# Substitutions in an antibody Fv directed at a DUF952 domain-containing protein

Target, a DUF952 domain-containing protein from Alphaproteobacteria: MRTIYKICDAAAWRDAERAAVYRGSADDARDGFIHFSTAPQLAGTLARHYAGKADLKLIAVDAAALGDRLRWEPSRGGELFPHLYGELPISAVTGVHDLATRPDGSHLVPELAP

Starting Fv, with heavy (HC) and light (LC) chains each numbered sequentially: VH: QVQLVQSGAEVKKPGASVKVSCKASGYTDTISLMHWVRQAPGQGLEYMGWIFFSSGFTNYAQKFQGRVTMTRDTSISTVYMEVRRLRSDDTAVYYCATLNYRYGVWGQGTLVTVSS VL: DIVMTQSPSSLSASVGDRVTITCRASQNVSNFLHWYQHEPGKAPKLLIYAASKLAGGVTSRFSGSGSGTDFTLTISTLQPEDFATYYCLQLMYLPGTFGGGTKVDIK

In silico complex, binder last:
């Protein structure tokens, strides 16, 4: 089954731990769903939306655990991305990773299971 | 595949404390949450709380606030659950569990008996 | 803490019967409601996750339905190995909450 990933600020993740639920970013709230990426999609998402940003977490979630609230919808460029309609319960998280930056501002993505 | 191995059965007097260990083995460093559940004789399953293995952050069911402490040692892939000021109604089998949605893994259970 | 009200607390049934068990949550838990089977002396066994998804290795006699606050576990044709206690568990908001359980006995 497929693991999907949320990139978020470390501070936002700390807040989610305290609340026991992650409610999404400001962009997610504006769009009406929480944006996720698959492992192959991460490099593009980081380059397009997170270049040069530090103090990020990579939150791993089993897509099957989200059931029918998870939808695969086209984004810019037509590729399907996983969108979660609703909040992300902490109980659905399977891993939390730090995203370090290289000197050029790109991110070191840890070895991820498919 | 992940296995969860708990420490052995304990007999305690009222007022004492007990600390149960739960060691993860067989699978790599992807365990994020460990949950603790107990079952007293003749009773249903009761959720106690959880710990994030990576951060050590914890959250407890209200019934257990102030009496339960969960900790972890990342170097040996082990979590601990301590119940203080034991009462006779704390007699139960205590389980650690990952509650992975498809392949939920449970420890074998630890019987804690509280008697005078 | 979210209260899970499970009913009935017990029932008697014969092999071949259709059995229905319900859980009601005190708040919307979306589809983060799971069903466990529990036999004394064994660890609980996951049957249904995310309200309706069948866990690996679980017979299709078990099915789950519902979302939000009202959930149902159905055993379509009861078999001798199905006499056990069943629990719902919500994990939308931690700390999680089990229902009170439903003991299924031989009639």
């Amino acid at each position: 089954m497929r693991t999907i990933y949320k990139i978020c600020d470390a501070a936002a993740w700390r807040d989610a731990e305290r609340a026991a639920v992650y409610r999404g970013s400001a962009d997610d709230a504006r769009d009406g769903f929480i944006h996720f990426s698959t492992a192959p999609q991460l490099a593009g998402t980081l380059a397009r939306h997170y270049a040069g940003k530090a103090d990020l977490k990579l939150i791993a979630v089993d897509a099957a655990a989200l059931g029918d609230r998870l939808r695969w919808e086209p984004s810019r460029g037509g590729e399907l991305f996983p969108h979660l309609y609703g909040e992300l319960p902490i109980s659905a998280v399977t891993g939390v990773h730090d995203l370090a930056t290289r000197p050029d501002g790109s991110h070191l993505v840890p070895e991820l299971a498919p | 595949q992940v296995q969860l191995v708990q420490s052995g059965a304990e007999v305690k007097k009222p007022g004492a404390s007990v600390k149960v260990s739960c060691k993860a083995s067989g699978y790599t460093d992807t365990i994020s949450l460990m949950h603790w559940v107990r079952q007293a004789p003749g009773q249903g399953l009761e959720y106690m709380g959880w710990i994030f293995f990576s951060s050590g952050f914890t959250n407890y069911a209200q019934k257990f606030q102030g009496r339960v402490t969960m900790t972890r040692d990342t170097s040996i892939s082990t979590v601990y659950m301590e119940v203080r000021r034991l009462r006779s109604d704390d007699t139960a089998v205590y389980y650690c569990a990952t509650l992975n949605y498809r392949y939920g893994v449970w420890g074998q259970g630890t019987l804690v008996t509280v008697s005078s | 803490d979210i209260v899970m009200t499970q009913s009935p607390s017990s029932l008697s049934a014969s092999v071949g019967d259709r059995v229905t068990i319900t859980c009601r949550a005190s708040q919307n838990v979306s589809n983060f409601l799971h069903w466990y089977q529990h036999e004394p002396g064994k660890a609980p066994k996951l049957l249904i996750y995310a309200a309706s998804k069948l866990a690996g290795g679980v017979t299709s006699r078990f099915s789950g339905s519902g979302s939000g606050t009202d959930f149902t576990l159905t055993i379509s044709t009861l078999q001798p190995e199905d006499f056990a206690t069943y629990y719902c568990l919500q994990l939308m908001y931690l700390p999680g909450t089990f229902g009170g359980g439903t003991k299924v006995d031989i009639k």

All structures were computational predictions, and every outcome was calculated from the modelled interface rather than measured.

## HC Y101F/R102K

HC Y101F/R102K, applied to the starting design, yielded a looser predicted binder. Phe101 still lay against target Ala65, but Lys102 only grazed the target, whereas Arg102 had contacted target Met1 and formed a salt bridge with Asp62. The bridge from LC Lys53 to target Asp68 also disappeared. Lysine may have lacked the reach and geometry of arginine, although neither substitution was tested alone. The starting design remained the template, the best design so far and the basis for the next variant.

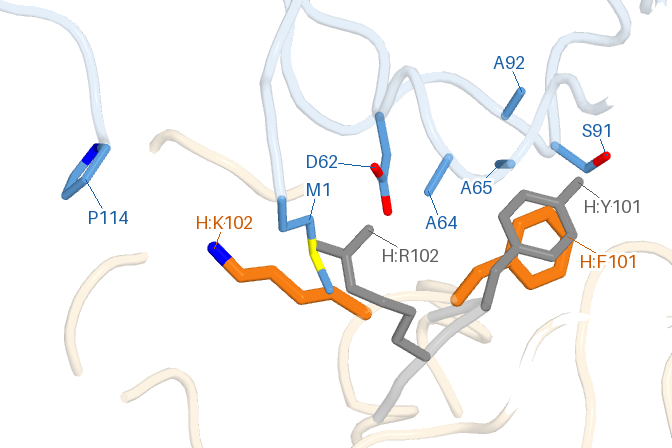
HC Y101F/R102K near target Met1, Asp62 and Ala65, with old side chains gray, new ones orange and target residues blue. Throughout, dashed lines are the polar contacts of just the one model drawn; the text follows the consensus of the predictions, so the two can differ.

## HC Y101F/LC F32R

Introducing HC Y101F/LC F32R sharply lowered predicted affinity, and no reliable binding mode emerged. LC Phe32 had rested on target Leu66 and Pro89, a nonpolar patch probably ill suited to a charged arginine. The HC substitution may also have contributed.

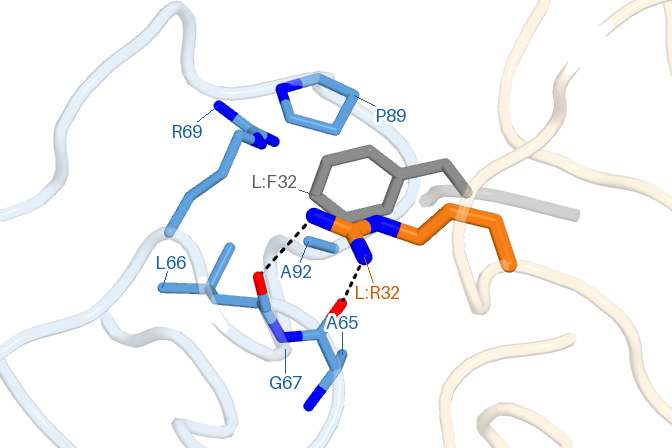
LC F32R with target Leu66, Arg69 and Pro89.

## LC S30V/M92Y

In the presence of LC S30V/M92Y, modelled binding appeared essentially unaffected. Val30 replaced the serine's hydrogen bond to target Arg69 with simple packing, while Tyr92 gained a hydrogen bond to target Glu87 and stayed against Pro89. These changes may have offset each other, and the template was kept.

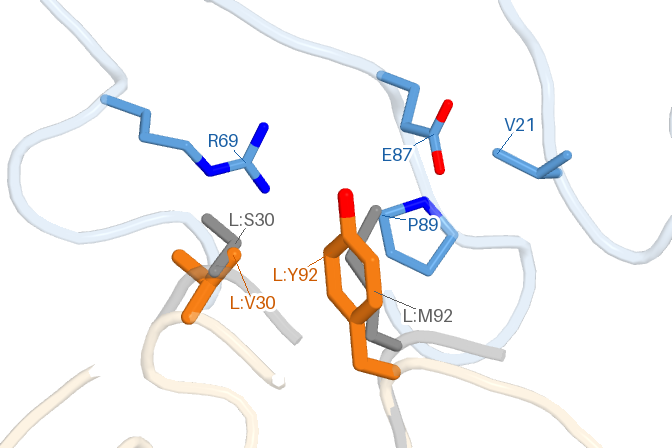
LC S30V/M92Y with target Arg69, Glu87 and Pro89.

## HC F52V

HC F52V yielded a tighter predicted binder and became the template. Phe52 had contacted target Trp13, Glu17, Ile90 and Val96, of which valine retained only Glu17. The Fv shifted, bringing HC Trp50 onto target Ala20 and Ile90 and HC Phe57 onto target Arg14, while HC Ser32 lost its hydrogen bond to the target Val93 backbone. The local losses did not explain the improvement, but the smaller side chain may have let its neighbors settle more favorably.

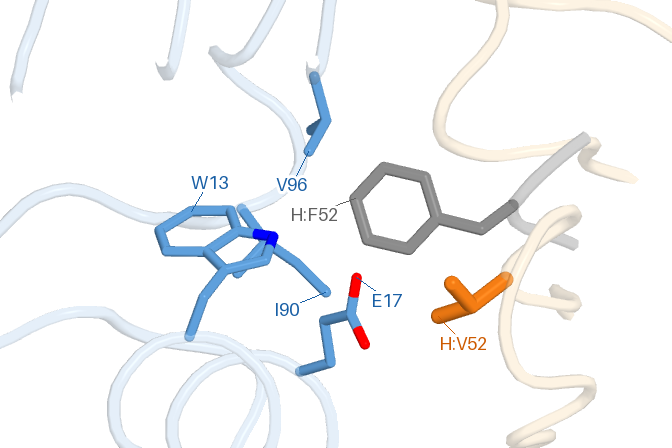
HC F52V with target Trp13, Glu17, Ile90 and Val96.

## LC Y49I

Introducing LC Y49I lowered computed affinity. This framework tyrosine had covered target Ala64 and Ala65, whereas isoleucine reached only Ala65. HC Arg102 also lost its salt bridge to target Asp62, suggesting that the aromatic ring had helped to position the HC CDR3 loop.

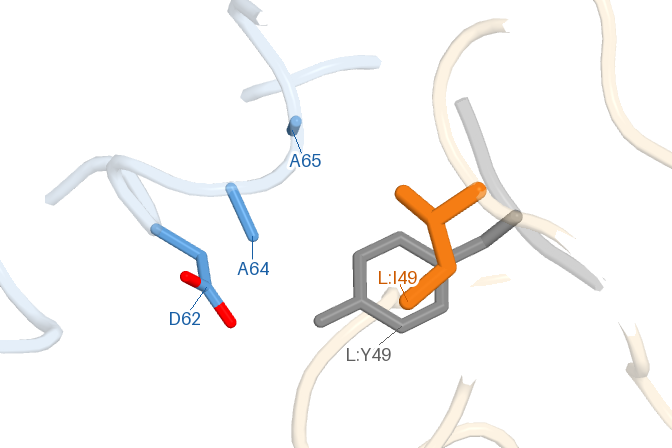
LC Y49I with target Asp62, Ala64 and Ala65.

## HC F57E/Y101W

With HC F57E/Y101W, predicted binding appeared greatly diminished, and the Fv could not be placed with confidence. Phe57 had lain along target Arg14, Glu17 and Arg18, and Tyr101 against target Ala65 and Ala92. Glutamate may have been repelled by Glu17 despite the nearby arginines, or tryptophan may have been too bulky. The variant did not separate these possibilities.

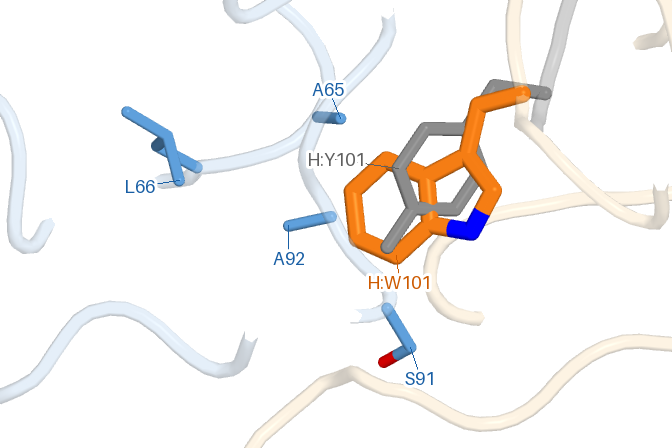
HC Y101W with target Ala65, Leu66, Ser91 and Ala92.

## HC F57P

HC F57P, applied alone, yielded a far looser predicted binder, again without a dependable model of the complex. Proline removed the ring that had covered target Arg14, Glu17 and Arg18. Because it also restricts the backbone, it may have distorted HC CDR2.

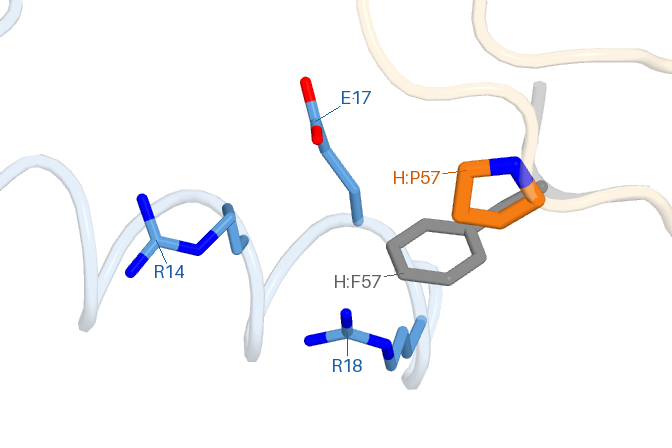
HC F57P with target Arg14, Glu17 and Arg18.

## HC S32Y/LC S30D

Introducing HC S32Y/LC S30D greatly raised predicted affinity, and both substitutions joined HC F52V in the template. HC Ser32 had only brushed target Val93 and Val96. Tyr32 packed against both and extended to target Trp13 and Glu17, contacting and hydrogen bonding to each. It thus engaged much of the surface once covered by HC Phe52, now with a polar hydroxyl as well as a ring.

LC Asp30 turned the hydrogen bond with target Arg69 into a salt bridge. The Fv shifted again, and LC Tyr93 regained contacts with target Val21 and Glu87. Both new side chains complemented their surroundings, so neither could be given sole credit.

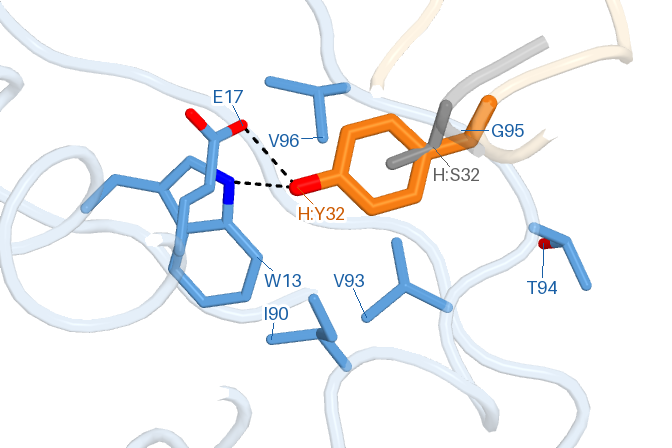
HC S32Y with target Trp13, Glu17, Val93 and Val96.

## HC D29P/S54N

In the presence of HC D29P/S54N, computed binding appeared about the same, and the template was retained. Position 29 made no persistent target contact as either residue. Asn54 only skimmed target Val96, consistent with a location at the edge of the interface.

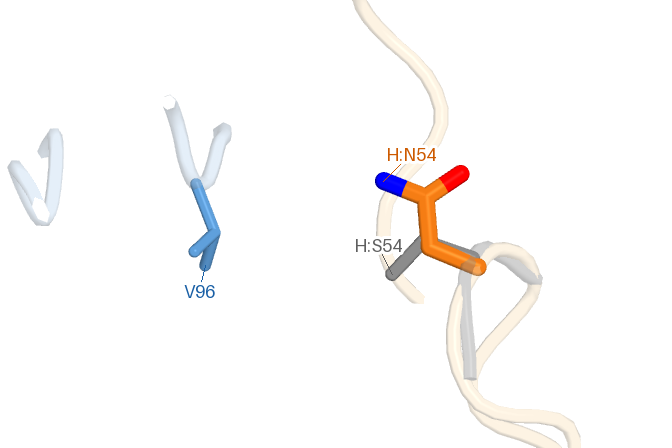
HC S54N with target Val96.

## HC L33H

HC L33H yielded a looser predicted binder. Leu33 had packed against target Ile90, whereas histidine hydrogen bonded to the backbone of target Ser91 and Val93. LC Leu94 also left Ile90, and LC Tyr93 lost its contacts. Although HC Tyr32 now reached Ile90, the new hydrogen bonds apparently did not repay the loss of leucine packing and the cost of burying a polar ring.

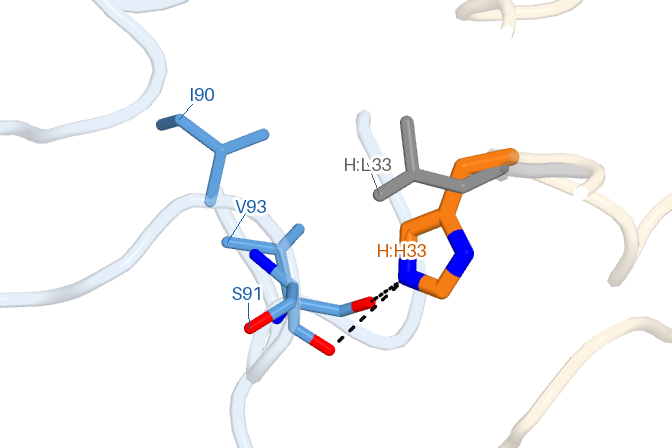
HC L33H with target Ile90, Ser91 and Val93.

## HC F57M/LC F32L

Introducing HC F57M/LC F32L kept predicted affinity near that of the template, and the pair was not adopted. HC Met57 preserved the packing against target Glu17 and Arg18. LC Leu32 held target Pro89 but no longer reached Leu66. Both sites therefore seemed to accept a nonaromatic, hydrophobic side chain.

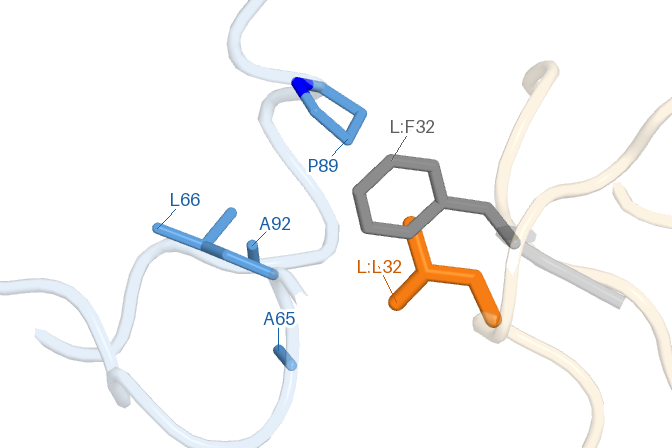
LC F32L with target Leu66 and Pro89.

## HC N100G/LC M92L

With HC N100G/LC M92L, modelled binding appeared diminished. LC Leu92 retained target Pro89 but lacked the methionine's contact with Glu87, and LC Tyr93 disengaged. HC position 100 had no lasting target contact before or after, yet adjacent Tyr101 lost target Ala65. Glycine may have loosened the loop, though its effect was not isolated.

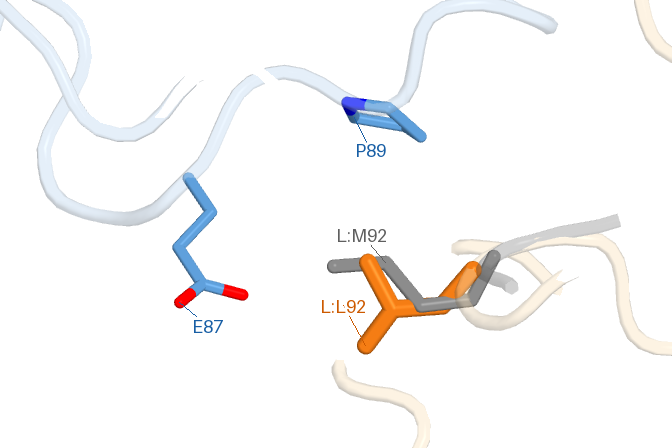
LC M92L with target Glu87 and Pro89.

## LC L91Y/L94P

LC L91Y/L94P yielded a weaker predicted binder. Tyr91 preserved the backbone hydrogen bond to target Ser91 and added packing there. Pro94 touched target Ala20 in place of Ile90 and Ser91, which Leu94 had covered. Reduced packing around Ile90 was a plausible cause, but a cost from the larger Tyr91 could not be excluded.

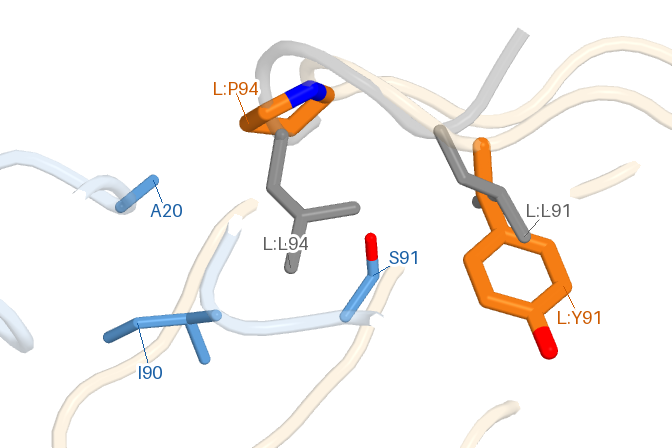
LC L91Y/L94P with target Ala20, Ile90 and Ser91.

## LC Y49F/Y93F

Introducing LC Y49F/Y93F left computed affinity about level, so the template stood. Phe49 settled against target Ala64, which the tyrosine had only grazed. Phe93 lost both the hydrogen bond to target Glu87 and the contact with Val21, suggesting that these interactions mattered little or were offset at position 49.

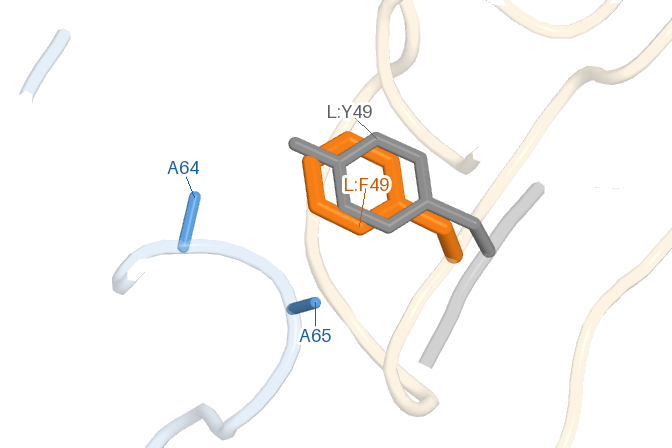
LC Y49F with target Ala64 and Ala65.

## HC F57H/LC M92Y

In the presence of HC F57H/LC M92Y, predicted binding appeared largely unaffected, and neither substitution was carried forward. The HC His57 ring lay against target Glu17 and Arg18 as phenylalanine had. LC Tyr92 gained a hydrogen bond to target Glu87 while LC Tyr93 lost its own, so the glutamate seemed merely to change partners.

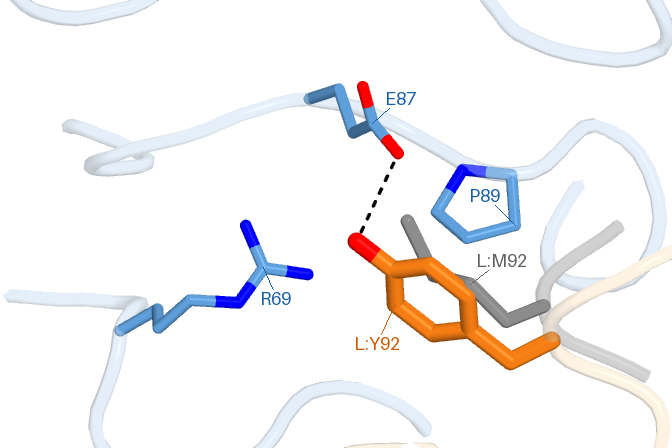
LC M92Y with target Arg69, Glu87 and Pro89.

## HC V52M/R102Y

HC V52M/R102Y yielded a much looser predicted binder. Met52 contacted target Glu17 as valine had, but HC Tyr32 lost its packing against target Trp13. Tyr102 kept only target Met1, giving up Ala64 and the salt bridge to Asp62. The missing charge pair was a likely contributor, and crowding by the longer methionine may have added to it.

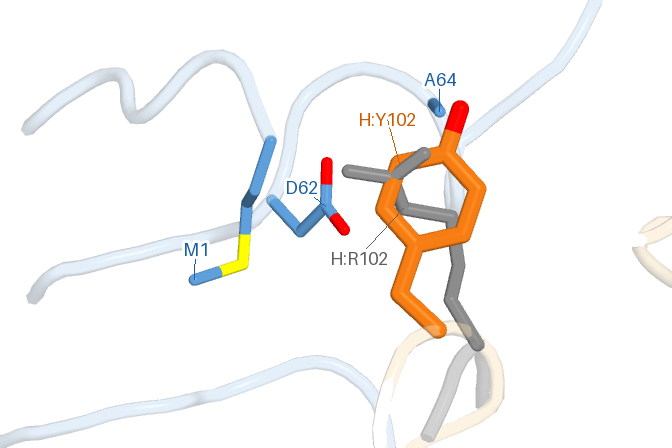
HC R102Y with target Met1, Asp62 and Ala64.

## HC S54N

Introducing HC S54N alone kept predicted affinity about the same. Ser54 had made no stable target contact, and asparagine again only brushed target Val96, apparently too lightly to matter. The template was unchanged.

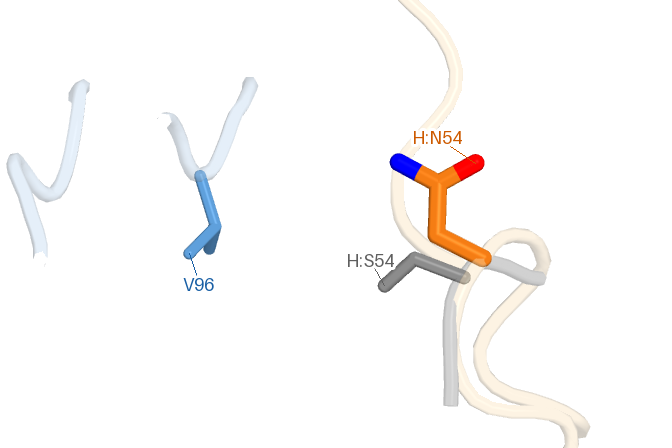
HC S54N beside target Val96.

## The resulting design

The best design carried HC S32Y/F52V and LC S30D. Its interface was modelled with confidence, and it was predicted to bind far more tightly than the starting Fv.

Final sequence: VH: QVQLVQSGAEVKKPGASVKVSCKASGYTDTIYLMHWVRQAPGQGLEYMGWIVFSSGFTNYAQKFQGRVTMTRDTSISTVYMEVRRLRSDDTAVYYCATLNYRYGVWGQGTLVTVSS VL: DIVMTQSPSSLSASVGDRVTITCRASQNVDNFLHWYQHEPGKAPKLLIYAASKLAGGVTSRFSGSGSGTDFTLTISTLQPEDFATYYCLQLMYLPGTFGGGTKVDIK

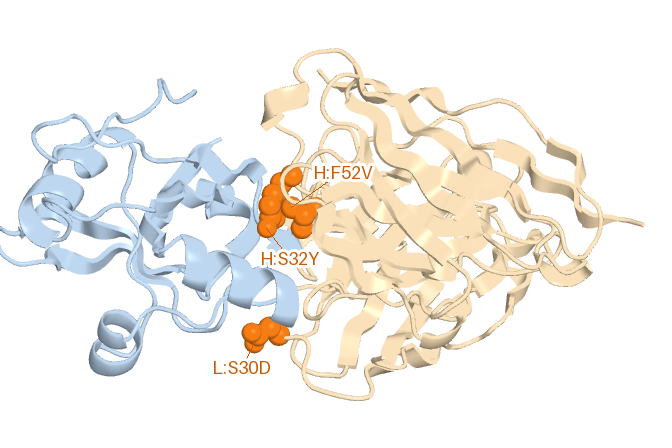
The whole final complex, with the target pale blue, the binder pale orange and the side chains that differ from the start shown as orange spheres.

## What the predictions favored

The predictions favored nonpolar packing around target Pro89 and Ile90, supplied by HC Leu33 and Trp50 and by LC Phe32, Met92 and Leu94. Two charge pairs accompanied it: HC Arg102 with target Asp62, and LC Asp30 with target Arg69. At target Trp13, Glu17, Val93 and Val96, the preferred arrangement was a hydrogen-bonding tyrosine at HC 32 with a small valine at HC 52, although the tyrosine was only tested together with LC Asp30. HC 57 needed a side chain able to lie along target Glu17 and Arg18, and phenylalanine, methionine and histidine all served. LC 49 was best left aromatic, while HC 29, HC 54 and LC 93 tolerated the changes tried.

Single substitutions argued against proline at HC 57, histidine at HC 33 and isoleucine at LC 49. Paired substitutions argued, less decisively, against replacing HC Tyr101 or Arg102, placing a charge at LC 32 or HC 57, and putting glycine at HC 100 or proline at LC 94. New hydrogen bonds accompanied a predicted gain when they came with broader packing, but not when they displaced a nonpolar contact or replaced another hydrogen bond.